# A minibinder on the helices of a DinB-like protein

The starting design is a 73-residue minibinder that lays two helices against a DinB-like domain-containing protein from Chloroflexota.

Target: MSATDVIVSALEHNWDMVDKALEDLDDATLARQPAEECNSIAWLLWHMYRVVDTIIHAPRSKPQIWNEEGWQDKFGMSEDEGRFGYGWSAERVGAWEAPPRDILFGYAQAVQSRTRDYIGNLGSSDLELTWAPPSGQPRTVSSSLSLLVYDNIAHGGQMRTYEDFTRAWVVGALTPNASESP

Starting binder: DEEEIRKIFEDVLRYAIEVARSGGGTDSEAAFVAKALVRVIRKYDPKYRFSPEELELLDKLREDARKNRFEII

Co-folded model of the target and the binder:
């Protein structure tokens, strides 16, 4: 069992959880911020897969799926907007015209497929290769994949939390008793 | 092989600790990631051992996650 098998397993476990949590949500709900200071589920989904797309391609100077398969155009986004949304304010997230569900999940599925193939075929020497991200210190492929695992699961948890909040709020007021902790 | 797995998950846990300490993310997010990693690690390496510092931070992050209803996948 290789380290790359465990990395793929962790990412896929997170993606399966996200896919299941979001399967019933419509476009309007995906694009809605649960509160003014929050991201939207659509932004979180886009951001999460943009980070994956970057990390699996940039270390080897390969074109990202975002550009190579025309997803930037399908999202209606400019090249300046395509820096995976890092540092966006809640106001900018709210102004963003998120694409419909089929575009969001189409990109997600394309990235998932390429990630399985890429990471699944990495050897031990590949993990030791280094690269220099534009905004940071040189990193190994190994440390970049560790950051990816952290980033992906954290955003998966955020989307899971937003989905739970959205469903409870739509159903109406809850009347918890003393045995149901908050 | 198992050493490579340890290195990756140790790096992820160090990122979670660093993010929580720096304020770049929430304690609940770091606890969610740490708890998910523990489940994945123990599925593949039941003998994996965290450092005393990592264990102390995981306990603190678990407490925060419980208060915020942050559930592990």
């Amino acid at each position: 069992m290789s380290a790359t098998d465990v990395i793929v397993s962790a990412l896929e476990h997170n993606w399966d959880m996200v896919d299941k949590a979001l399967e019933d949500l419509d476009d309007a709900t995906l694009a809605r911020q649960p509160a003014e200071e929050c991201n939207s589920i659509a932004w979180l989904l886009w951001h999460m897969y943009r980070v994956v797309d970057t990390i699996i391609h940039a270390p080897r100077s390969k074109p990202q799926i975002w550009n190579e398969e025309g997803w930037q155009d399908k999202f209606g986004m400019s090249e300046d907007e395509g820096r995976f949304g890092y540092g966006w304010s809640a106001e900018r997230v709210g102004a963003w015209e998120a694409p419909p569900r089929d575009i969001l999940f189409g990109y997600a599925q394309a990235v998932q497929s390429r990630t399985r193939d890429y990471i699944g075929n990495l050897g031990s020497s590949d993990l030791e290769l280094t690269w220099a991200p534009p905004s940071g210190q040189p990193r190994t492929v190994s440390s970049s994949l560790s950051l990816l695992v952290y980033d992906n699961i954290a955003h998966g948890g955020q989307m899971r939390t937003y989905e739970d909040f959205t469903r409870a709020w739509v159903v109406g007021a809850l009347t918890p008793n003393a045995s149901e902790s908050p | 092989d198992e050493e490579e797995i340890r290195k990756i998950f140790e790096d992820v846990l160090r990122y979670a600790i660093e993010v929580a300490r720096s304020g770049g993310g929430t304690d609940s997010e770091a606890a969610f990631v740490a708890k998910a990693l523990v489940r994945v690690i123990r599925k593949y390496d039941p003998k994996y051992r965290f450092s005393p510092e990592e264990l102390e931070l995981l306990d603190k992050l678990r407490e925060d996650a419980r208060k915020n209803r942050f559930e592990i996948i």

The binder's first helix runs from the target's Ala3 and Val6 across to Ser146 and Tyr150. Its second covers the target's Ile153 and Ala154 and reaches back to Ser9 and Ala10. Most contacts are nonpolar, with hydrogen bonds around the edges.

Every structure and outcome here is computed, with no experiment to confirm it. Each trial puts mutations into the current lead, the best design so far, and is judged against it.

## The core around the target's Tyr150 and Ile153

Q: How would you characterise the impact of phenylalanine in place of the binder's Ala16 on the bound state?

A: It is predicted to be greatly destabilised. Ala16 rests against the target's Tyr150, whereas the variant cannot be placed on the target with confidence. A space that suits a methyl group probably cannot take a ring.

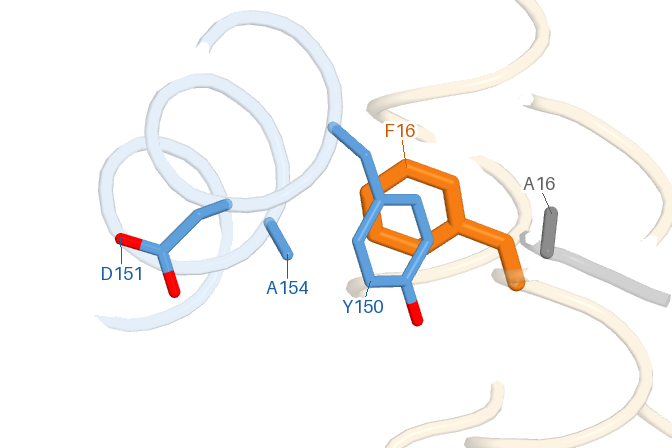
Phenylalanine in place of Ala16, overlaid on the earlier pose near the target's Tyr150, with the old side chain gray, the new one orange and target residues blue. These views use one predicted model apiece and draw its polar contacts as dashes; only those that persist from model to model count as bonds in the text.

Q: What happens to binding with phenylalanine in place of the binder's Val12?

A: It likely goes down. Val12 nestles among the target's Ser146, Val149 and Tyr150, and with phenylalanine no reliable pose emerges. This site also seems short of room.

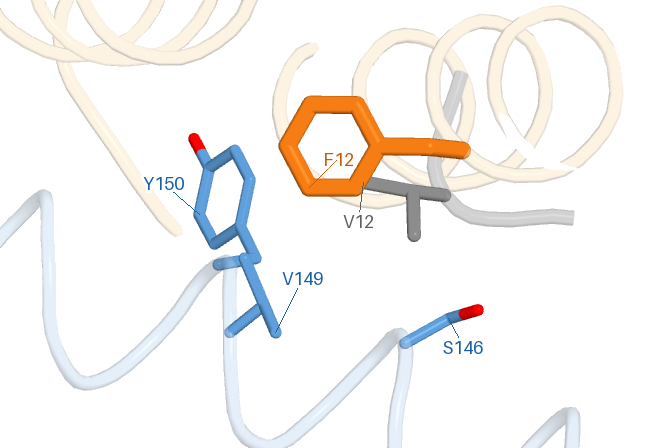
Phenylalanine in place of Val12, beside the target's Ser146, Val149 and Tyr150.

Q: Rate tyrosine in place of the binder's Phe32: helps, hurts, or neutral?

A: It helps greatly in the prediction, and the variant becomes the current lead. Either ring lies on the target's Ile153 and Gly157. Elsewhere, the binder's Leu37 gains contact with the target's Val149, while its Glu29 stops packing against the target's Gln158. A hydroxyl may suit this edge of the core, but it shows no new hydrogen bond, so the large gain is not fully explained.

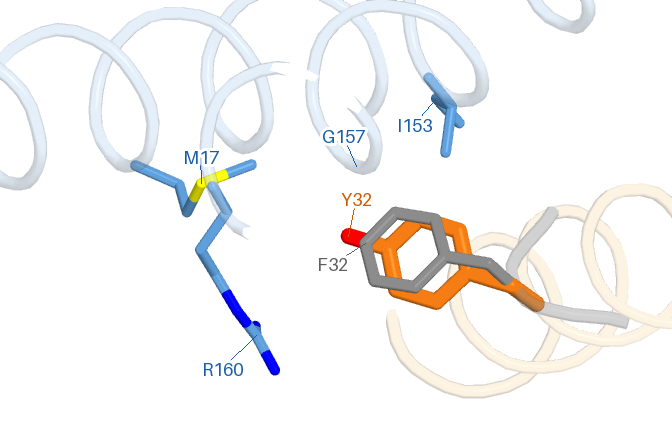
Tyrosine in place of Phe32, with the target's Met17, Ile153, Gly157 and Arg160.

## Along the first helix

Q: Could you tell me how binding shifts, if at all, with valine in place of the binder's Ile8 and asparagine in place of Asp11?

A: Predicted binding shifts sharply downward. Position 8 keeps the target's Ile7 but trades Ser142 for Ala3, and position 11 only grazes the target's serines before and after. The binder's Leu37 contact also goes. Valine may be too short, though the two mutations cannot be separated.

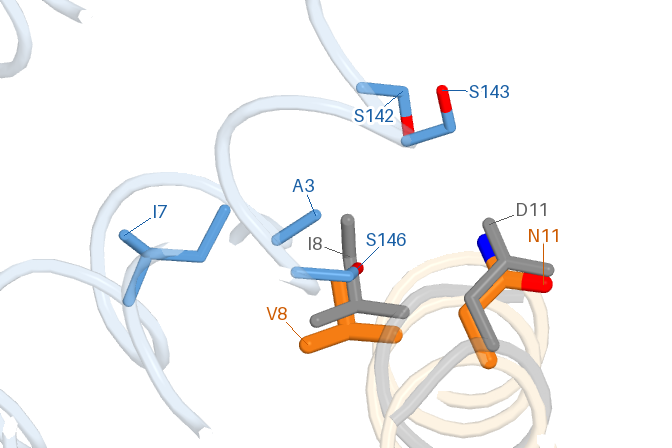
Valine in place of Ile8 and asparagine in place of Asp11, near the target's Ala3, Ile7, Ser142 and Ser146.

Q: How is the bound state affected by glutamine in place of the binder's Glu4 and phenylalanine in place of Tyr15?

A: It is predicted to be destabilised. Glu4 touches the target's Ala3 and hydrogen-bonds to Ser124. Gln4 gives up Ala3 but adds bonds to the Ser124 backbone and to Glu128. Phe15 keeps tyrosine's contacts with the target's Leu147 and Tyr150, while the binder's Leu37 loses its contact. Extra hydrogen bonds do not ensure a better design.

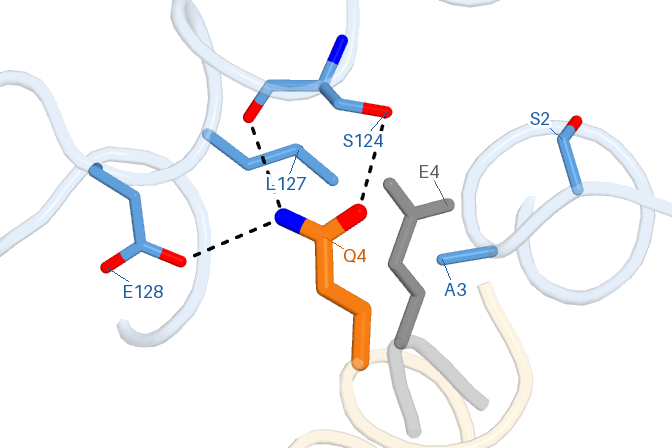
Glutamine in place of Glu4, near the target's Ala3, Ser124 and Glu128.

Q: What happens to binding with only phenylalanine in place of the binder's Tyr15?

A: It likely goes down a long way. The ring still meets the target's Leu147 and Tyr150, and the loss of the binder's Leu37 contact is the only visible cost. The fall is milder with Gln4 present, which suggests that glutamine helps. Its amide can donate a hydrogen bond to the target's Glu128, which a glutamate would tend to repel.

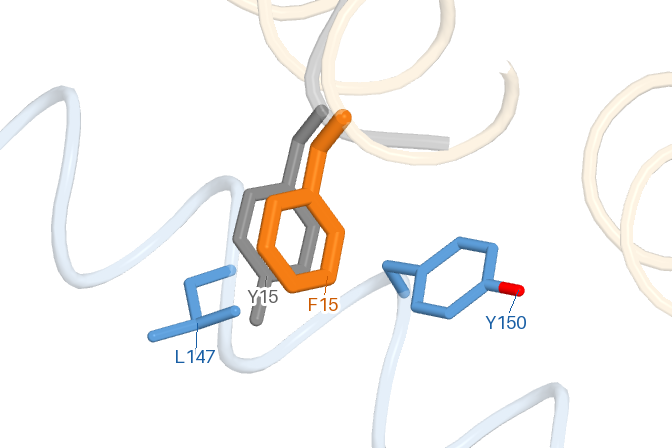
Phenylalanine in place of Tyr15, beside the target's Leu147 and Tyr150.

## Across both helices

Q: Rate phenylalanine in place of the binder's Asp1, glycine in place of Ile5 and tyrosine in place of Val33: helps, hurts, or neutral?

A: The set is predicted to hurt badly. In the current lead, Asp1 brushes the target's Met1, Ile5 sits on Val6, and Val33 fits against Tyr150, Ile153 and Ala154. The variant has no dependable pose. Glycine could weaken the helix and tyrosine could crowd the core, but neither is tested alone.

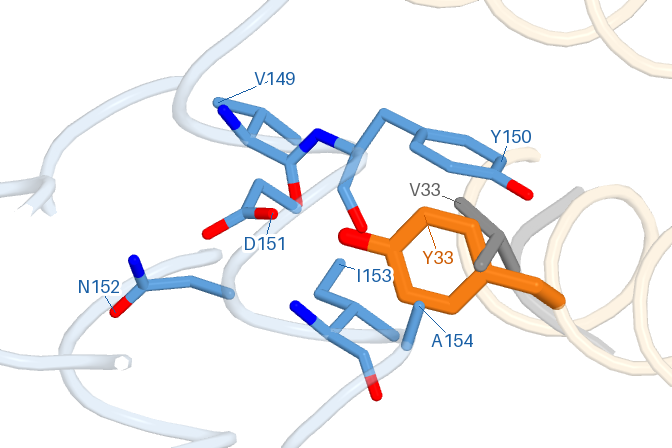
Tyrosine in place of Val33, overlaid on the earlier pose beside the target's Tyr150, Ile153 and Ala154.

Q: How does binding shift with glutamine in place of the binder's Glu4, phenylalanine in place of Tyr15 and threonine in place of Val40?

A: It is expected to shift steeply downward. Gln4 and Phe15 make the same contacts as when paired earlier. Thr40 keeps the target's Ser9 and Ala10 but loses valine's contact with His13. The pair alone fares less badly, so threonine probably adds a cost, perhaps by putting a hydroxyl where a methyl packs better.

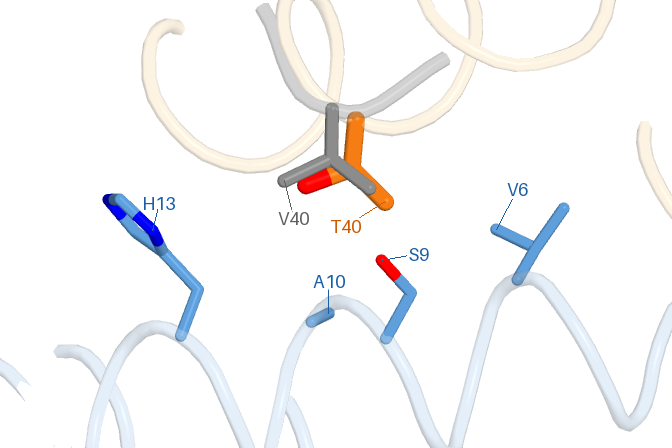
Threonine in place of Val40, with the target's Ser9, Ala10 and His13.

Q: How would you characterise the bound state with tyrosine in place of the binder's Ile5 and threonine in place of Val19?

A: It is destabilised, according to the prediction. Tyr5 spreads from the target's Val6 onto Met1, Ser2 and Ala3. Thr19 stays on the target's Tyr150, and the binder's Leu37 contact disappears. A more polar neighbour may suit that aromatic ring poorly, but either mutation could be responsible.

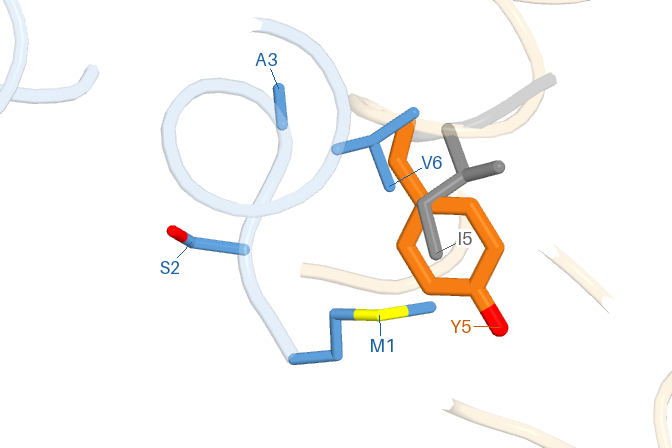
Tyrosine in place of Ile5, beside the target's Met1, Ser2, Ala3 and Val6.

## The rim of the interface

Q: What happens to binding with glutamine in place of the binder's Glu4 and leucine in place of Tyr44?

A: It likely goes up, and both mutations enter the current lead. Gln4 again bonds to the target's Ser124 and Glu128. Leu44 gives up tyrosine's hydrogen bond to the target's Asp5, still packs against Met1, Asp5 and Val6, and adds Ser9. The binder's Ile41 and Tyr48 now reach the target's Val6 and Met1, respectively, so leucine may let this end settle closer. The binder's Leu37 contact is lost here too, so it is evidently dispensable.

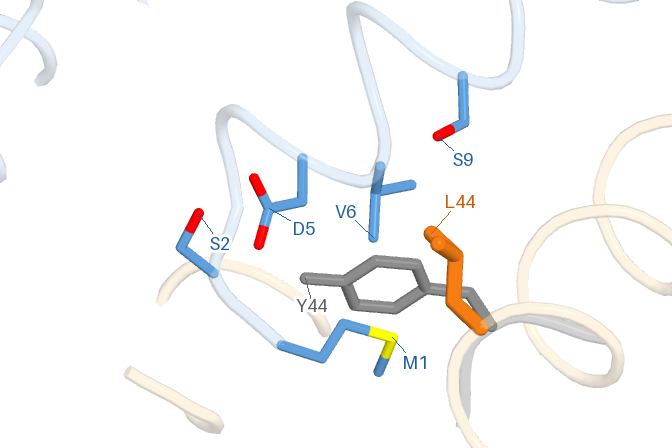
Leucine in place of Tyr44, with the target's Met1, Asp5, Val6 and Ser9.

Q: Rate phenylalanine in place of the binder's Tyr15, leucine in place of Gly25 and arginine in place of Lys43: helps, hurts, or neutral?

A: Together they are predicted to help, and all three join the current lead. Positions 25 and 43 previously make no lasting contact. Now Leu25 reaches from its loop to the target's Tyr150 and Ala154, and Arg43 hydrogen-bonds to His13. Phe15 adds the target's Ser146 to Leu147 and Tyr150. Since Phe15 alone sets an earlier lead back, the gain may come from its companions or the changed surroundings.

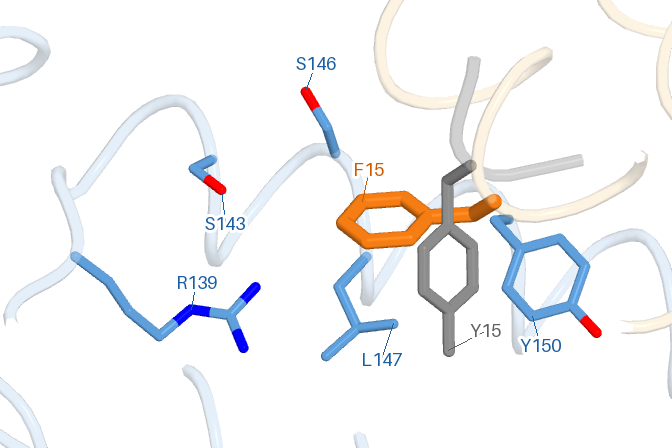
Phenylalanine in place of Tyr15, near the target's Ser146, Leu147 and Tyr150.

Q: Could you tell me how binding shifts with glutamate in place of the binder's Asp1 and valine in place of Leu44?

A: It shifts downward in the prediction. Glu1 loses aspartate's contact with the target's Ser2, and Val44 keeps Met1 and Val6 but no longer reaches Asp5 or Ser9. The binder moves, drawing its Val33 off the target's Tyr150 and its Tyr48 off Met1. Valine may be too short, though the change at position 1 could contribute.

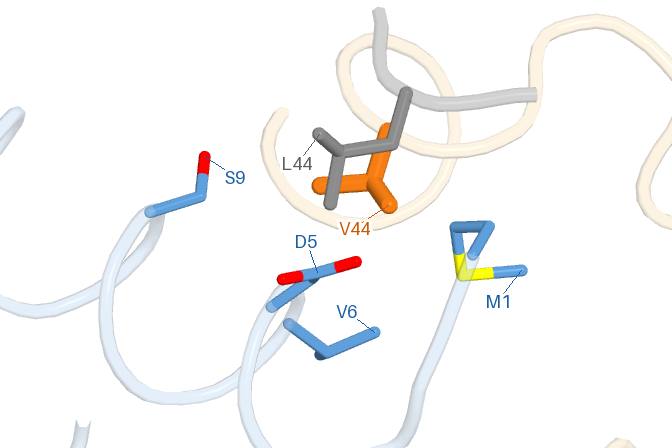
Valine in place of Leu44, beside the target's Met1, Asp5, Val6 and Ser9.

Q: What is the impact on the bound state of glutamate in place of the binder's Asp45, glutamate in place of Arg69 and methionine in place of Ile73?

A: It is predicted to be destabilised. Position 45 touches the target's Met1 either way, and the other two have no stable contact before or after. The binder's Asp11 and Leu25 lose the target's Ser146 and Ala154, respectively. Any effect seems indirect, and the contacts give no clear cause.

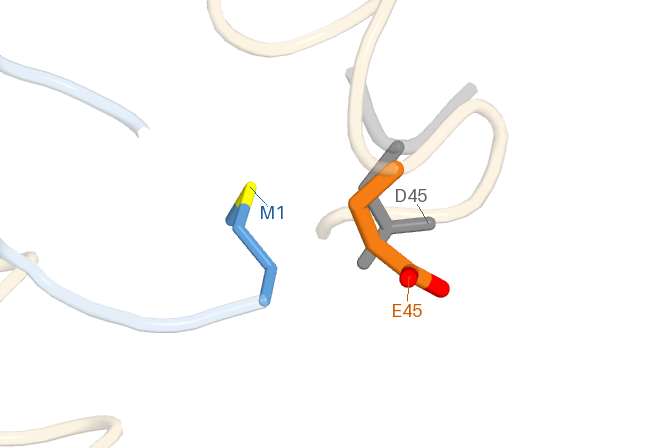
Glutamate in place of Asp45, beside the target's Met1.

## The middle of the binding face

Q: What happens to binding with leucine in place of the binder's Ile8, tyrosine in place of Val33 and phenylalanine in place of Ile73?

A: It likely drops sharply. Leu8 keeps the target's Ile7 and exchanges Ala3 for Val6 and Ser146, Tyr33 loses Ala154, and position 73 stays clear of the interface. The binder's Leu25 contacts and Arg43 hydrogen bond vanish. Both trials with Tyr33 fare badly, consistent with crowding, although neither isolates it.

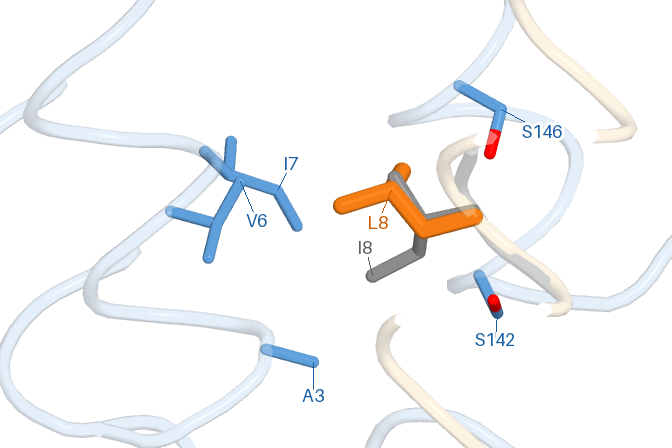
Leucine in place of Ile8, near the target's Ala3, Val6, Ile7 and Ser146.

Q: Rate serine in place of the binder's Asp1, isoleucine in place of Val12 and tyrosine in place of Phe15: helps, hurts, or neutral?

A: The prediction says they hurt greatly. Ser1 lets go of the target's Ser2, Ile12 keeps valine's partners, and Tyr15 adds hydrogen bonds to Ser143. Yet the binder's Asp11, Leu25 and Glu29 each lose packing. Extra bulk at position 12 may nudge the helix, which would fit the phenylalanine result there, but the blame cannot be assigned.

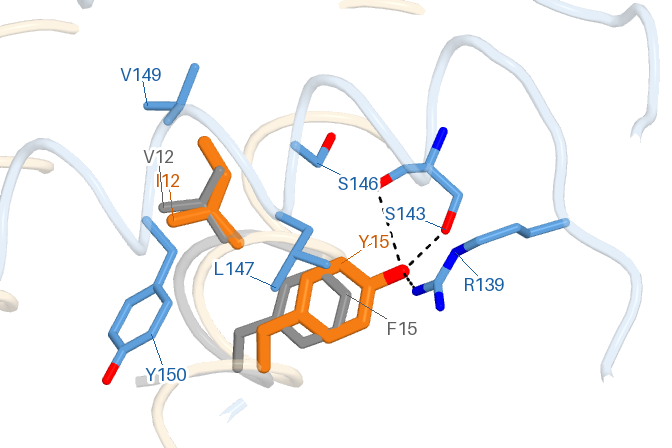
Tyrosine in place of Phe15 and isoleucine in place of Val12, near the target's Ser143, Ser146, Val149 and Tyr150.

## What the target wants

The best design overall carries Gln4, Phe15, Leu25, Tyr32, Arg43 and Leu44. It has a confidently modelled interface and is predicted to bind far better than the start.

Final binder: DEEQIRKIFEDVLRFAIEVARSGGLTDSEAAYVAKALVRVIRRLDPKYRFSPEELELLDKLREDARKNRFEII

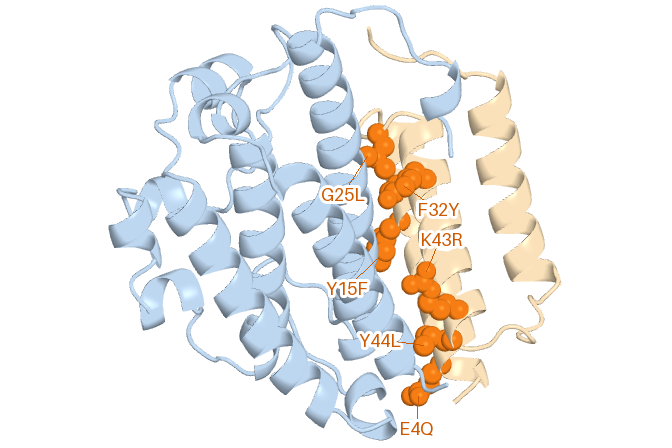
The final complex, with the target pale blue, the binder pale orange and side chains that differ from the start as orange spheres.

The predictions favor compact nonpolar residues, the binder's Val12, Ala16, Val19 and Val33, around the target's Tyr150. Larger side chains belong at the margins of that core: an aromatic ring at binder position 15, leucine at 25 and, with the clearest evidence, tyrosine at 32 over the target's Ile153 and Gly157.

Along the target's first helix, they favor the binder's Ile5, Ile8, Val40 and Leu44. At the rim, they favor the binder's Gln4 facing the target's Ser124 and Glu128, and its Arg43 facing His13. Most of these preferences come from combined mutations and are less certain.

The things to avoid are rings at binder positions 12 and 16, and probably a ring at 33, shorter side chains at 8 and 44, and threonine at 40. Added hydrogen bonds appear to be worth little when the surrounding packing suffers.